Scientist: How does a nanobody grip a site where greasy side chains on helices and a strand lie beside charged ones and an exposed backbone edge? Our target is an antibiotic biosynthesis monooxygenase from the Rhizobium/Agrobacterium group.

Target: MIHVVATLAANPGKRDFILEEFKKMRPATLREDGCIQYEPVVDADGGDKIGPDRFLVIEKWEAPEKLDAHMKSAHLNAFLATVKPALARITVNVLTAA

Starting nanobody: EVQLVESGGGLVQPGGSLRLSCAASGYTGLILSMGWYRQAPGKGREFVAAIYFAGTTDYADSVKGRFTISRDNSKNTVYLQMNSLRAEDTAVYYCAADILGAGLYEYWGQGTQVTVSS

Colleague: Every structure and verdict here comes from computation, not measurement. Numbering runs sequentially along each chain, without an antibody scheme. The binder's CDR1 lies by the target strand around Val92, CDR2 meets the helix carrying Asp68 and Lys72, and CDR3 reaches Leu80 and Ile90.

Scientist: Binder Leu104, in CDR3, rests against target Leu80 and Lys84. Should L104M count as a gain in binding?

Colleague: No, it is predicted to be neutral, so the parent sequence stays. Methionine keeps only the Lys84 contact, suggesting some tolerance here.

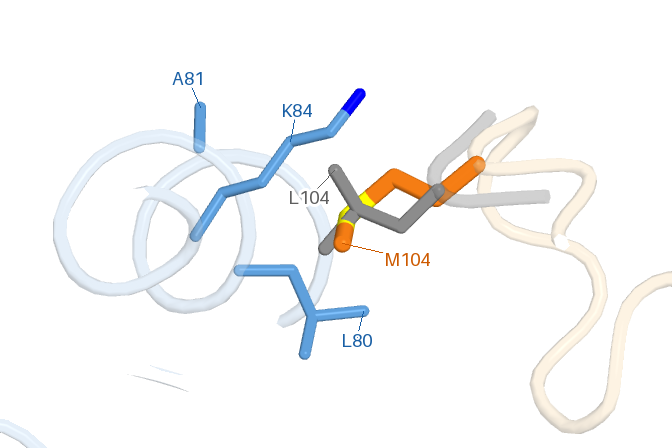
L104M near Leu80, Ala81 and Lys84, with the old side chain gray, the new one orange and target residues blue. These views use one predicted model apiece and draw its polar contacts as dashes; the discussion ignores those that don't recur across predictions.

Scientist: In CDR2, Ala54 touches target Pro64 and Glu65 and hydrogen-bonds through its backbone to Asp68, which Gly55 grazes. Is A54Y/G55Y an improvement or a regression?

Colleague: A predicted regression, with no reliable bound arrangement. Two rings may crowd this turn, though neither can be blamed alone.

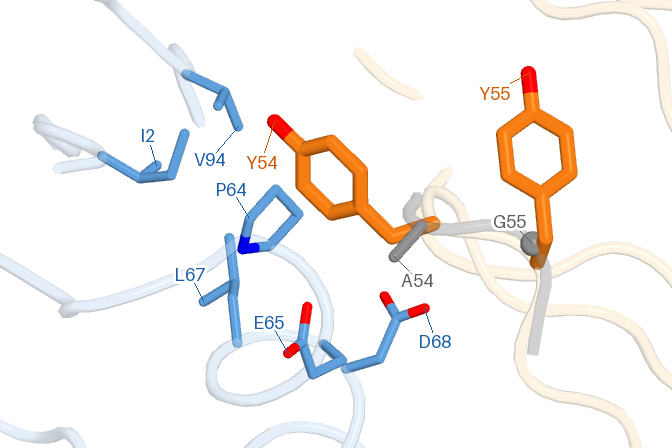
A54Y/G55Y near target Pro64, Glu65 and Asp68.

Scientist: G29S/A54H changes that alanine again, plus a CDR1 glycine brushing target Val92 and Asn93. Is it a downgrade?

Colleague: Yes, a predicted downgrade, again without a dependable pose. Either position might need to stay small.

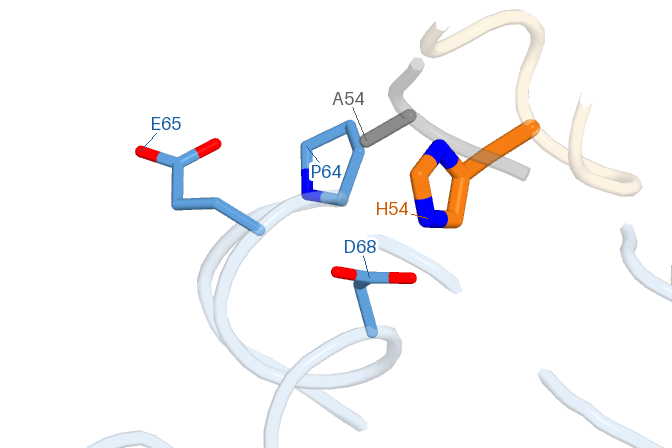
A54H near target Pro64, Glu65 and Asp68.

Scientist: Tyr52 in CDR2 lies against target Asp68, Met71 and Lys72. Does Y52M favour or disfavour binding?

Colleague: Neither, in the prediction, and tyrosine stays. Methionine loses Met71 but still reaches the other two, so the ring seems dispensable.

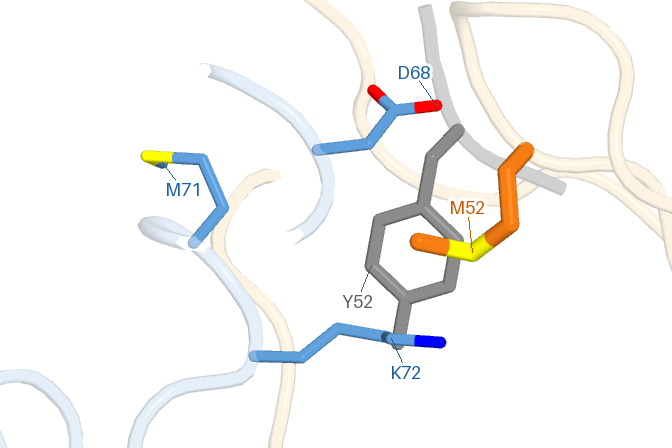
Y52M near target Asp68, Met71 and Lys72.

Scientist: Leu30 in CDR1 touches target Val94. Tell me if L30M compromises binding.

Colleague: It strengthens predicted binding and becomes the parent sequence. Met30 keeps Val94 and adds a backbone-to-backbone hydrogen bond with target Val92. Its unbranched side chain may let the loop settle against the strand.

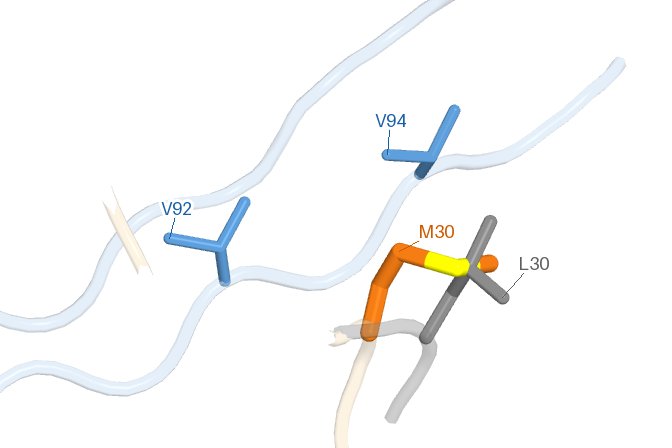
L30M near target Val92 and Val94.

Scientist: Leu32 in CDR1 contacts target Met71 and Val92, while Leu104 still meets Leu80 and Lys84. Is L32M/L104M a gain?

Colleague: Yes, a predicted gain, and both mutations carry forward. Met104 keeps those partners, while Met32 additionally reaches target Leu67. Since L104M alone was neutral earlier, the longer reach of Met32 is the likelier cause.

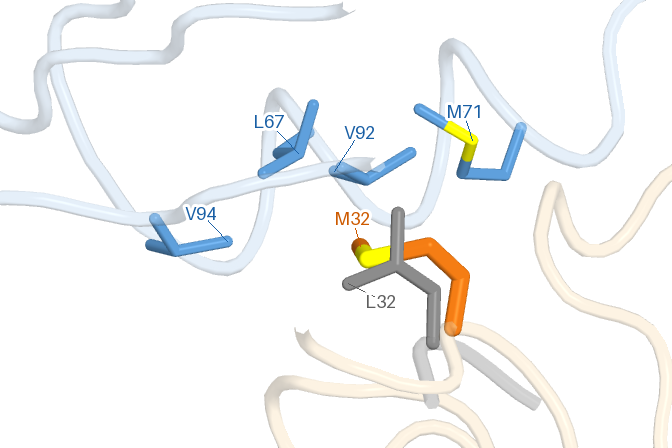
L32M near target Leu67, Met71, Val92 and Val94.

Scientist: Binder Met30 holds target Val92 and Val94. Is M30D an improvement or a regression?

Colleague: A large predicted regression, leaving no trustworthy pose. A carboxylate beside valines would probably shed water without finding a compensating partner.

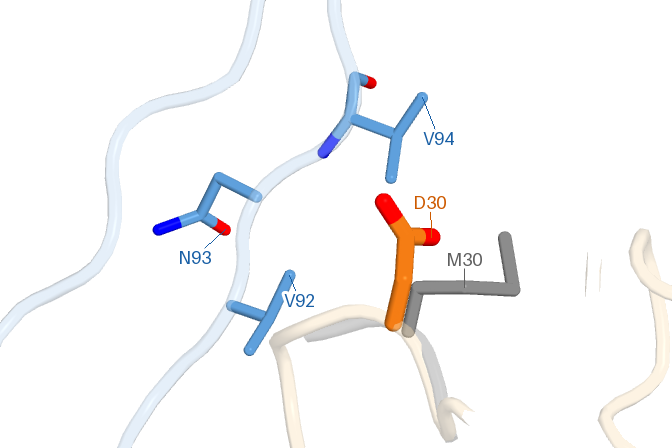
M30D overlaid on the earlier pose, near target Val92, Asn93 and Val94.

Scientist: Tyr27 in CDR1 touches target Thr91 and hydrogen-bonds to the Val92 backbone, while Gly101 in CDR3 skims Met71. Is Y27W/G101Y a downgrade?

Colleague: Yes, a steep one in the prediction. Trp27 finds no stable partner, Tyr101 only grazes target Asn77, and binder Leu100 and Ala102 lose contacts. Added bulk may displace either loop.

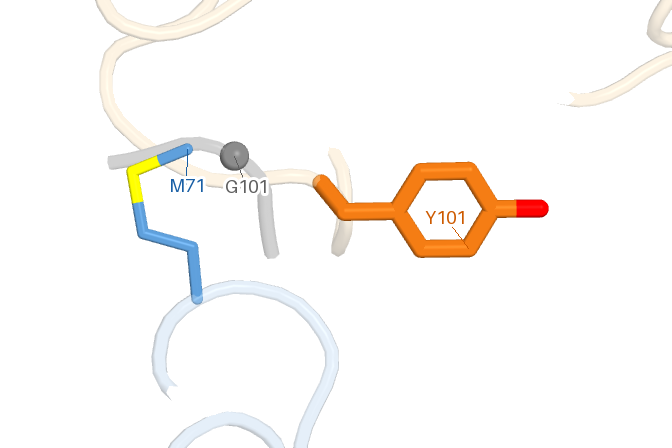
G101Y near target Met71.

Scientist: Binder Met32 spans target Leu67, Met71 and Val92. Does M32Y favour or disfavour binding?

Colleague: It strongly disfavours predicted binding. The ring instead meets target Asp68, Met71 and Lys72, the very partners binder Tyr52 now loses. It apparently fits the hydrophobic patch poorly and displaces its neighbour.

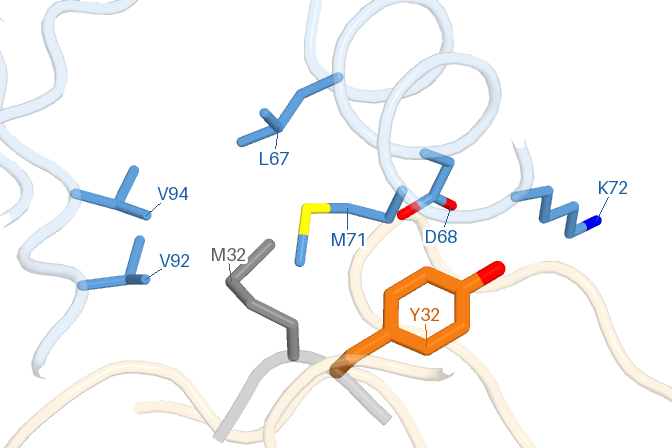
M32Y near target Leu67, Asp68, Met71 and Lys72.

Scientist: Phe53 in CDR2 covers target Pro64, Leu67 and Val94, and its backbone, like that of Gly55, bonds to Asp68. Does F53I/G55N compromise binding?

Colleague: Yes, severely, by prediction, and no convincing pose emerges. Losing the ring or the glycine's flexibility could each be responsible.

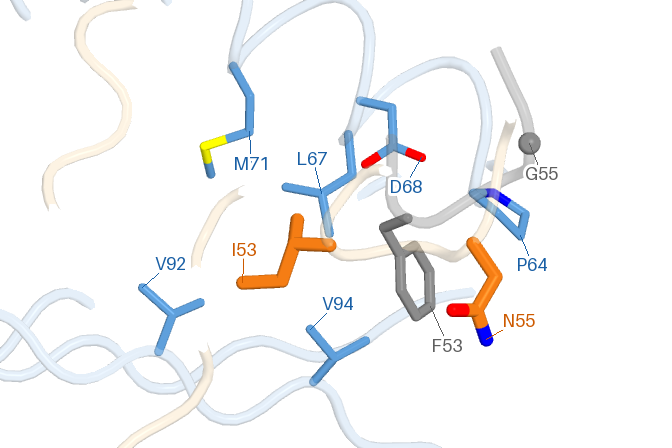
F53I/G55N near target Pro64, Leu67, Asp68 and Val94.

Scientist: Tyr105 in CDR3 has no lasting target contact. Is Y105E a gain?

Colleague: No, it loses predicted binding. Glu105 forms a salt bridge with target Lys84, but the pose shifts, and binder Tyr27 and Met30 lose their hydrogen bonds to Val92. The bridge may not repay that loss.

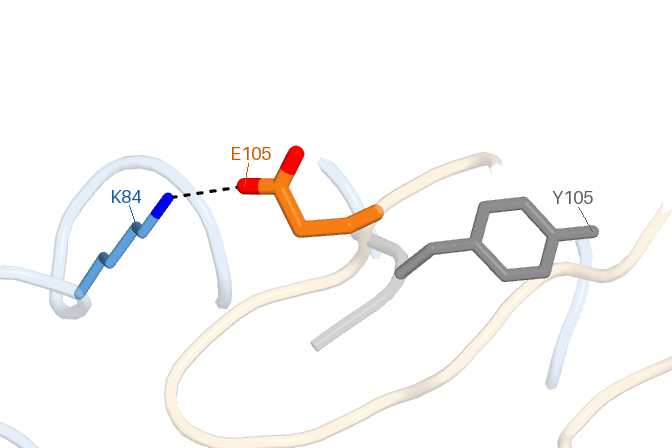
Y105E near target Lys84.

Scientist: Binder Gly29 lightly touches target Val92 and Asn93. Is G29E an improvement or a regression?

Colleague: A major predicted regression, with no credible pose. Together with the serine-containing mutant, this suggests the loop needs glycine's small size or backbone freedom.

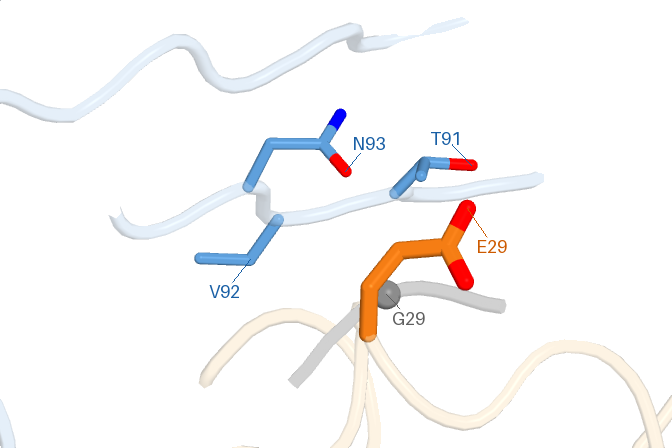
G29E overlaid on the earlier pose, near target Thr91, Val92 and Asn93.

Scientist: Binder Met32 contacts target Leu67, Met71 and Val92, and Met104 contacts Leu80 and Lys84. Is M32I/M104L a downgrade?

Colleague: Yes, a predicted downgrade. Leu104 keeps both partners, but Ile32 loses Leu67, as does binder Phe53. That again points toward reach at position 32, without isolating it.

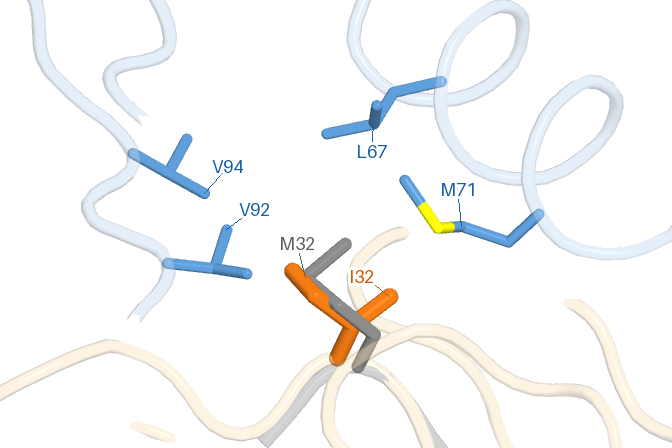
M32I near target Leu67, Met71 and Val92.

Scientist: F53L changes only the binder ring covering target Pro64, Leu67 and Val94. Does it favour or disfavour binding?

Colleague: It heavily disfavours predicted binding, and the pose becomes uncertain. Leucine is hydrophobic too, so the broad, flat ring probably matters, consistent with the isoleucine-containing mutant.

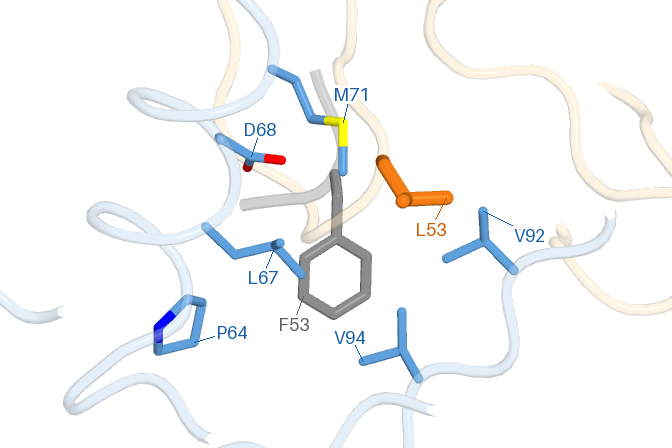
F53L near target Pro64, Leu67 and Val94.

Scientist: Thr56 in CDR2 touches target Asp68 and hydrogen-bonds to it through backbone and side chain. Asp98 in CDR3 has no steady target partner. Does T56S/D98P compromise binding?

Colleague: No, predicted binding strengthens, giving a new parent sequence. Ser56 keeps both bonds and adds one to target Lys72, though binder Tyr27 lets go of the strand. Pro98 makes no steady contact but might stiffen CDR3, so the credit cannot be assigned.

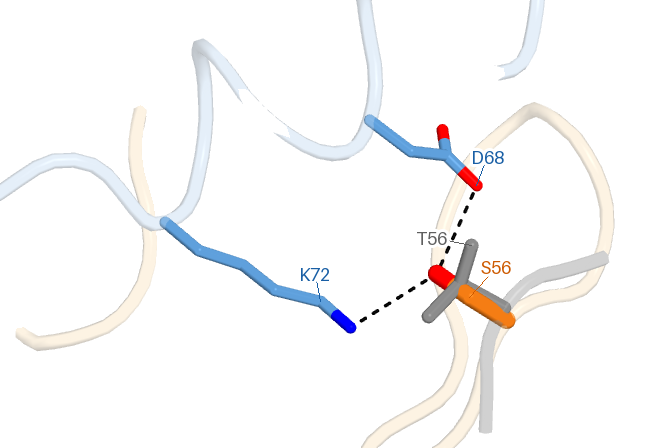
T56S near target Asp68 and Lys72.

Scientist: Binder Gly101 now brushes target Met71, Leu76, Asn77 and Leu80. Is G101D a gain?

Colleague: No, a large predicted loss. Aspartate only grazes Met71, while binder Leu100 loses Leu76 and Leu80, and Ala102 its bond to Asn77. As with tyrosine, there may be too little room, and charge suits these surroundings poorly.

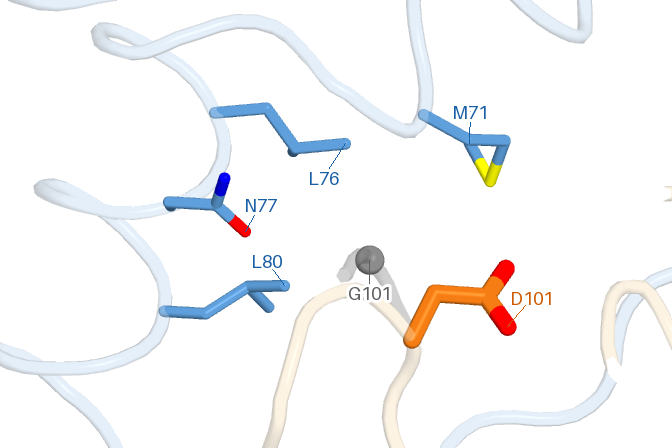
G101D near target Met71, Leu76, Asn77 and Leu80.

Scientist: Binder Tyr105 still lacks a steady partner. On this parent sequence, is Y105E an improvement or a regression?

Colleague: A predicted improvement this time, and it is kept. Glu105 only grazes target Lys84 and a few contacts elsewhere disappear, so the contacts don't explain it. The same mutation can fare differently on different parents.

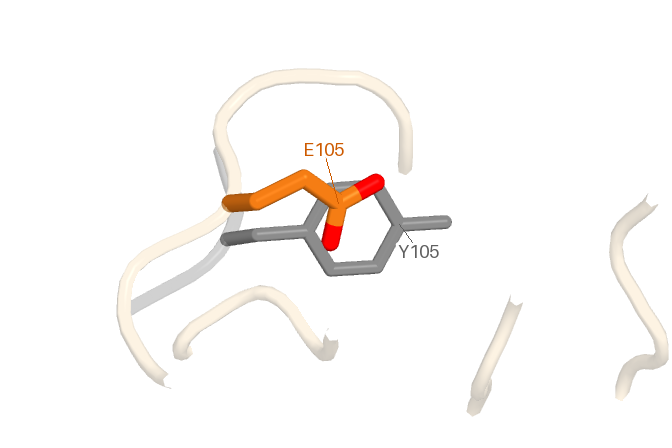
Y105E, with no target residue close enough to draw.

Scientist: Which design comes out best overall?

Colleague: The one carrying L30M/L32M/T56S/D98P/M104 in place of leucine, together with Y105E. Its modelled interface is confident, and its predicted binding is far better than at the start.

Its sequence: EVQLVESGGGLVQPGGSLRLSCAASGYTGMIMSMGWYRQAPGKGREFVAAIYFAGSTDYADSVKGRFTISRDNSKNTVYLQMNSLRAEDTAVYYCAAPILGAGMEEYWGQGTQVTVSS

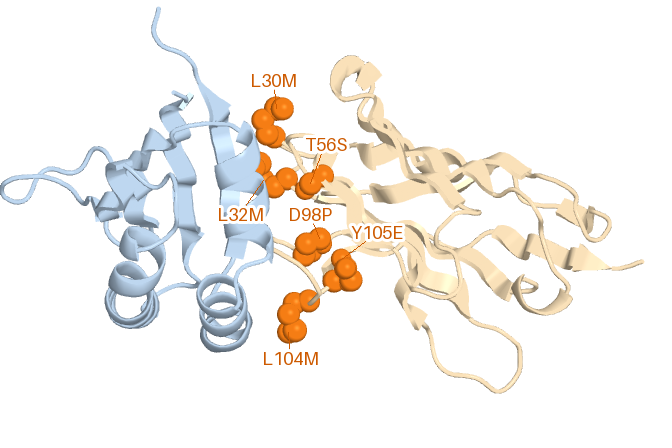
The whole final complex, target pale blue and binder pale orange, with side chains that differ from the start as orange spheres.

Scientist: So what does this target want from a binder?

Colleague: The predictions favour flexible methionines at binder positions 30 and 32 and an aromatic Phe53 over the target's Pro64, Leu67, Met71, Val92 and Val94, with the Met30 backbone bonded to Val92. They favour a compact CDR2 turn, where the backbone of residues 53 to 56 bonds to target Asp68, while Ser56 and Asp58 engage Lys72. In CDR3, hydrophobic Ile99 and Leu100 cover target Ile90, with Leu100 also on Leu80, and the salt bridge to Lys84 comes from binder Glu106.

Binder positions 52 and 104 accept methionine, and Glu105 depends on context. The predictions argue against charge at 30, tyrosine at 32, leucine at 53 and acidic replacements for Gly29 or Gly101, and, less certainly, against bulk at 54 and 55.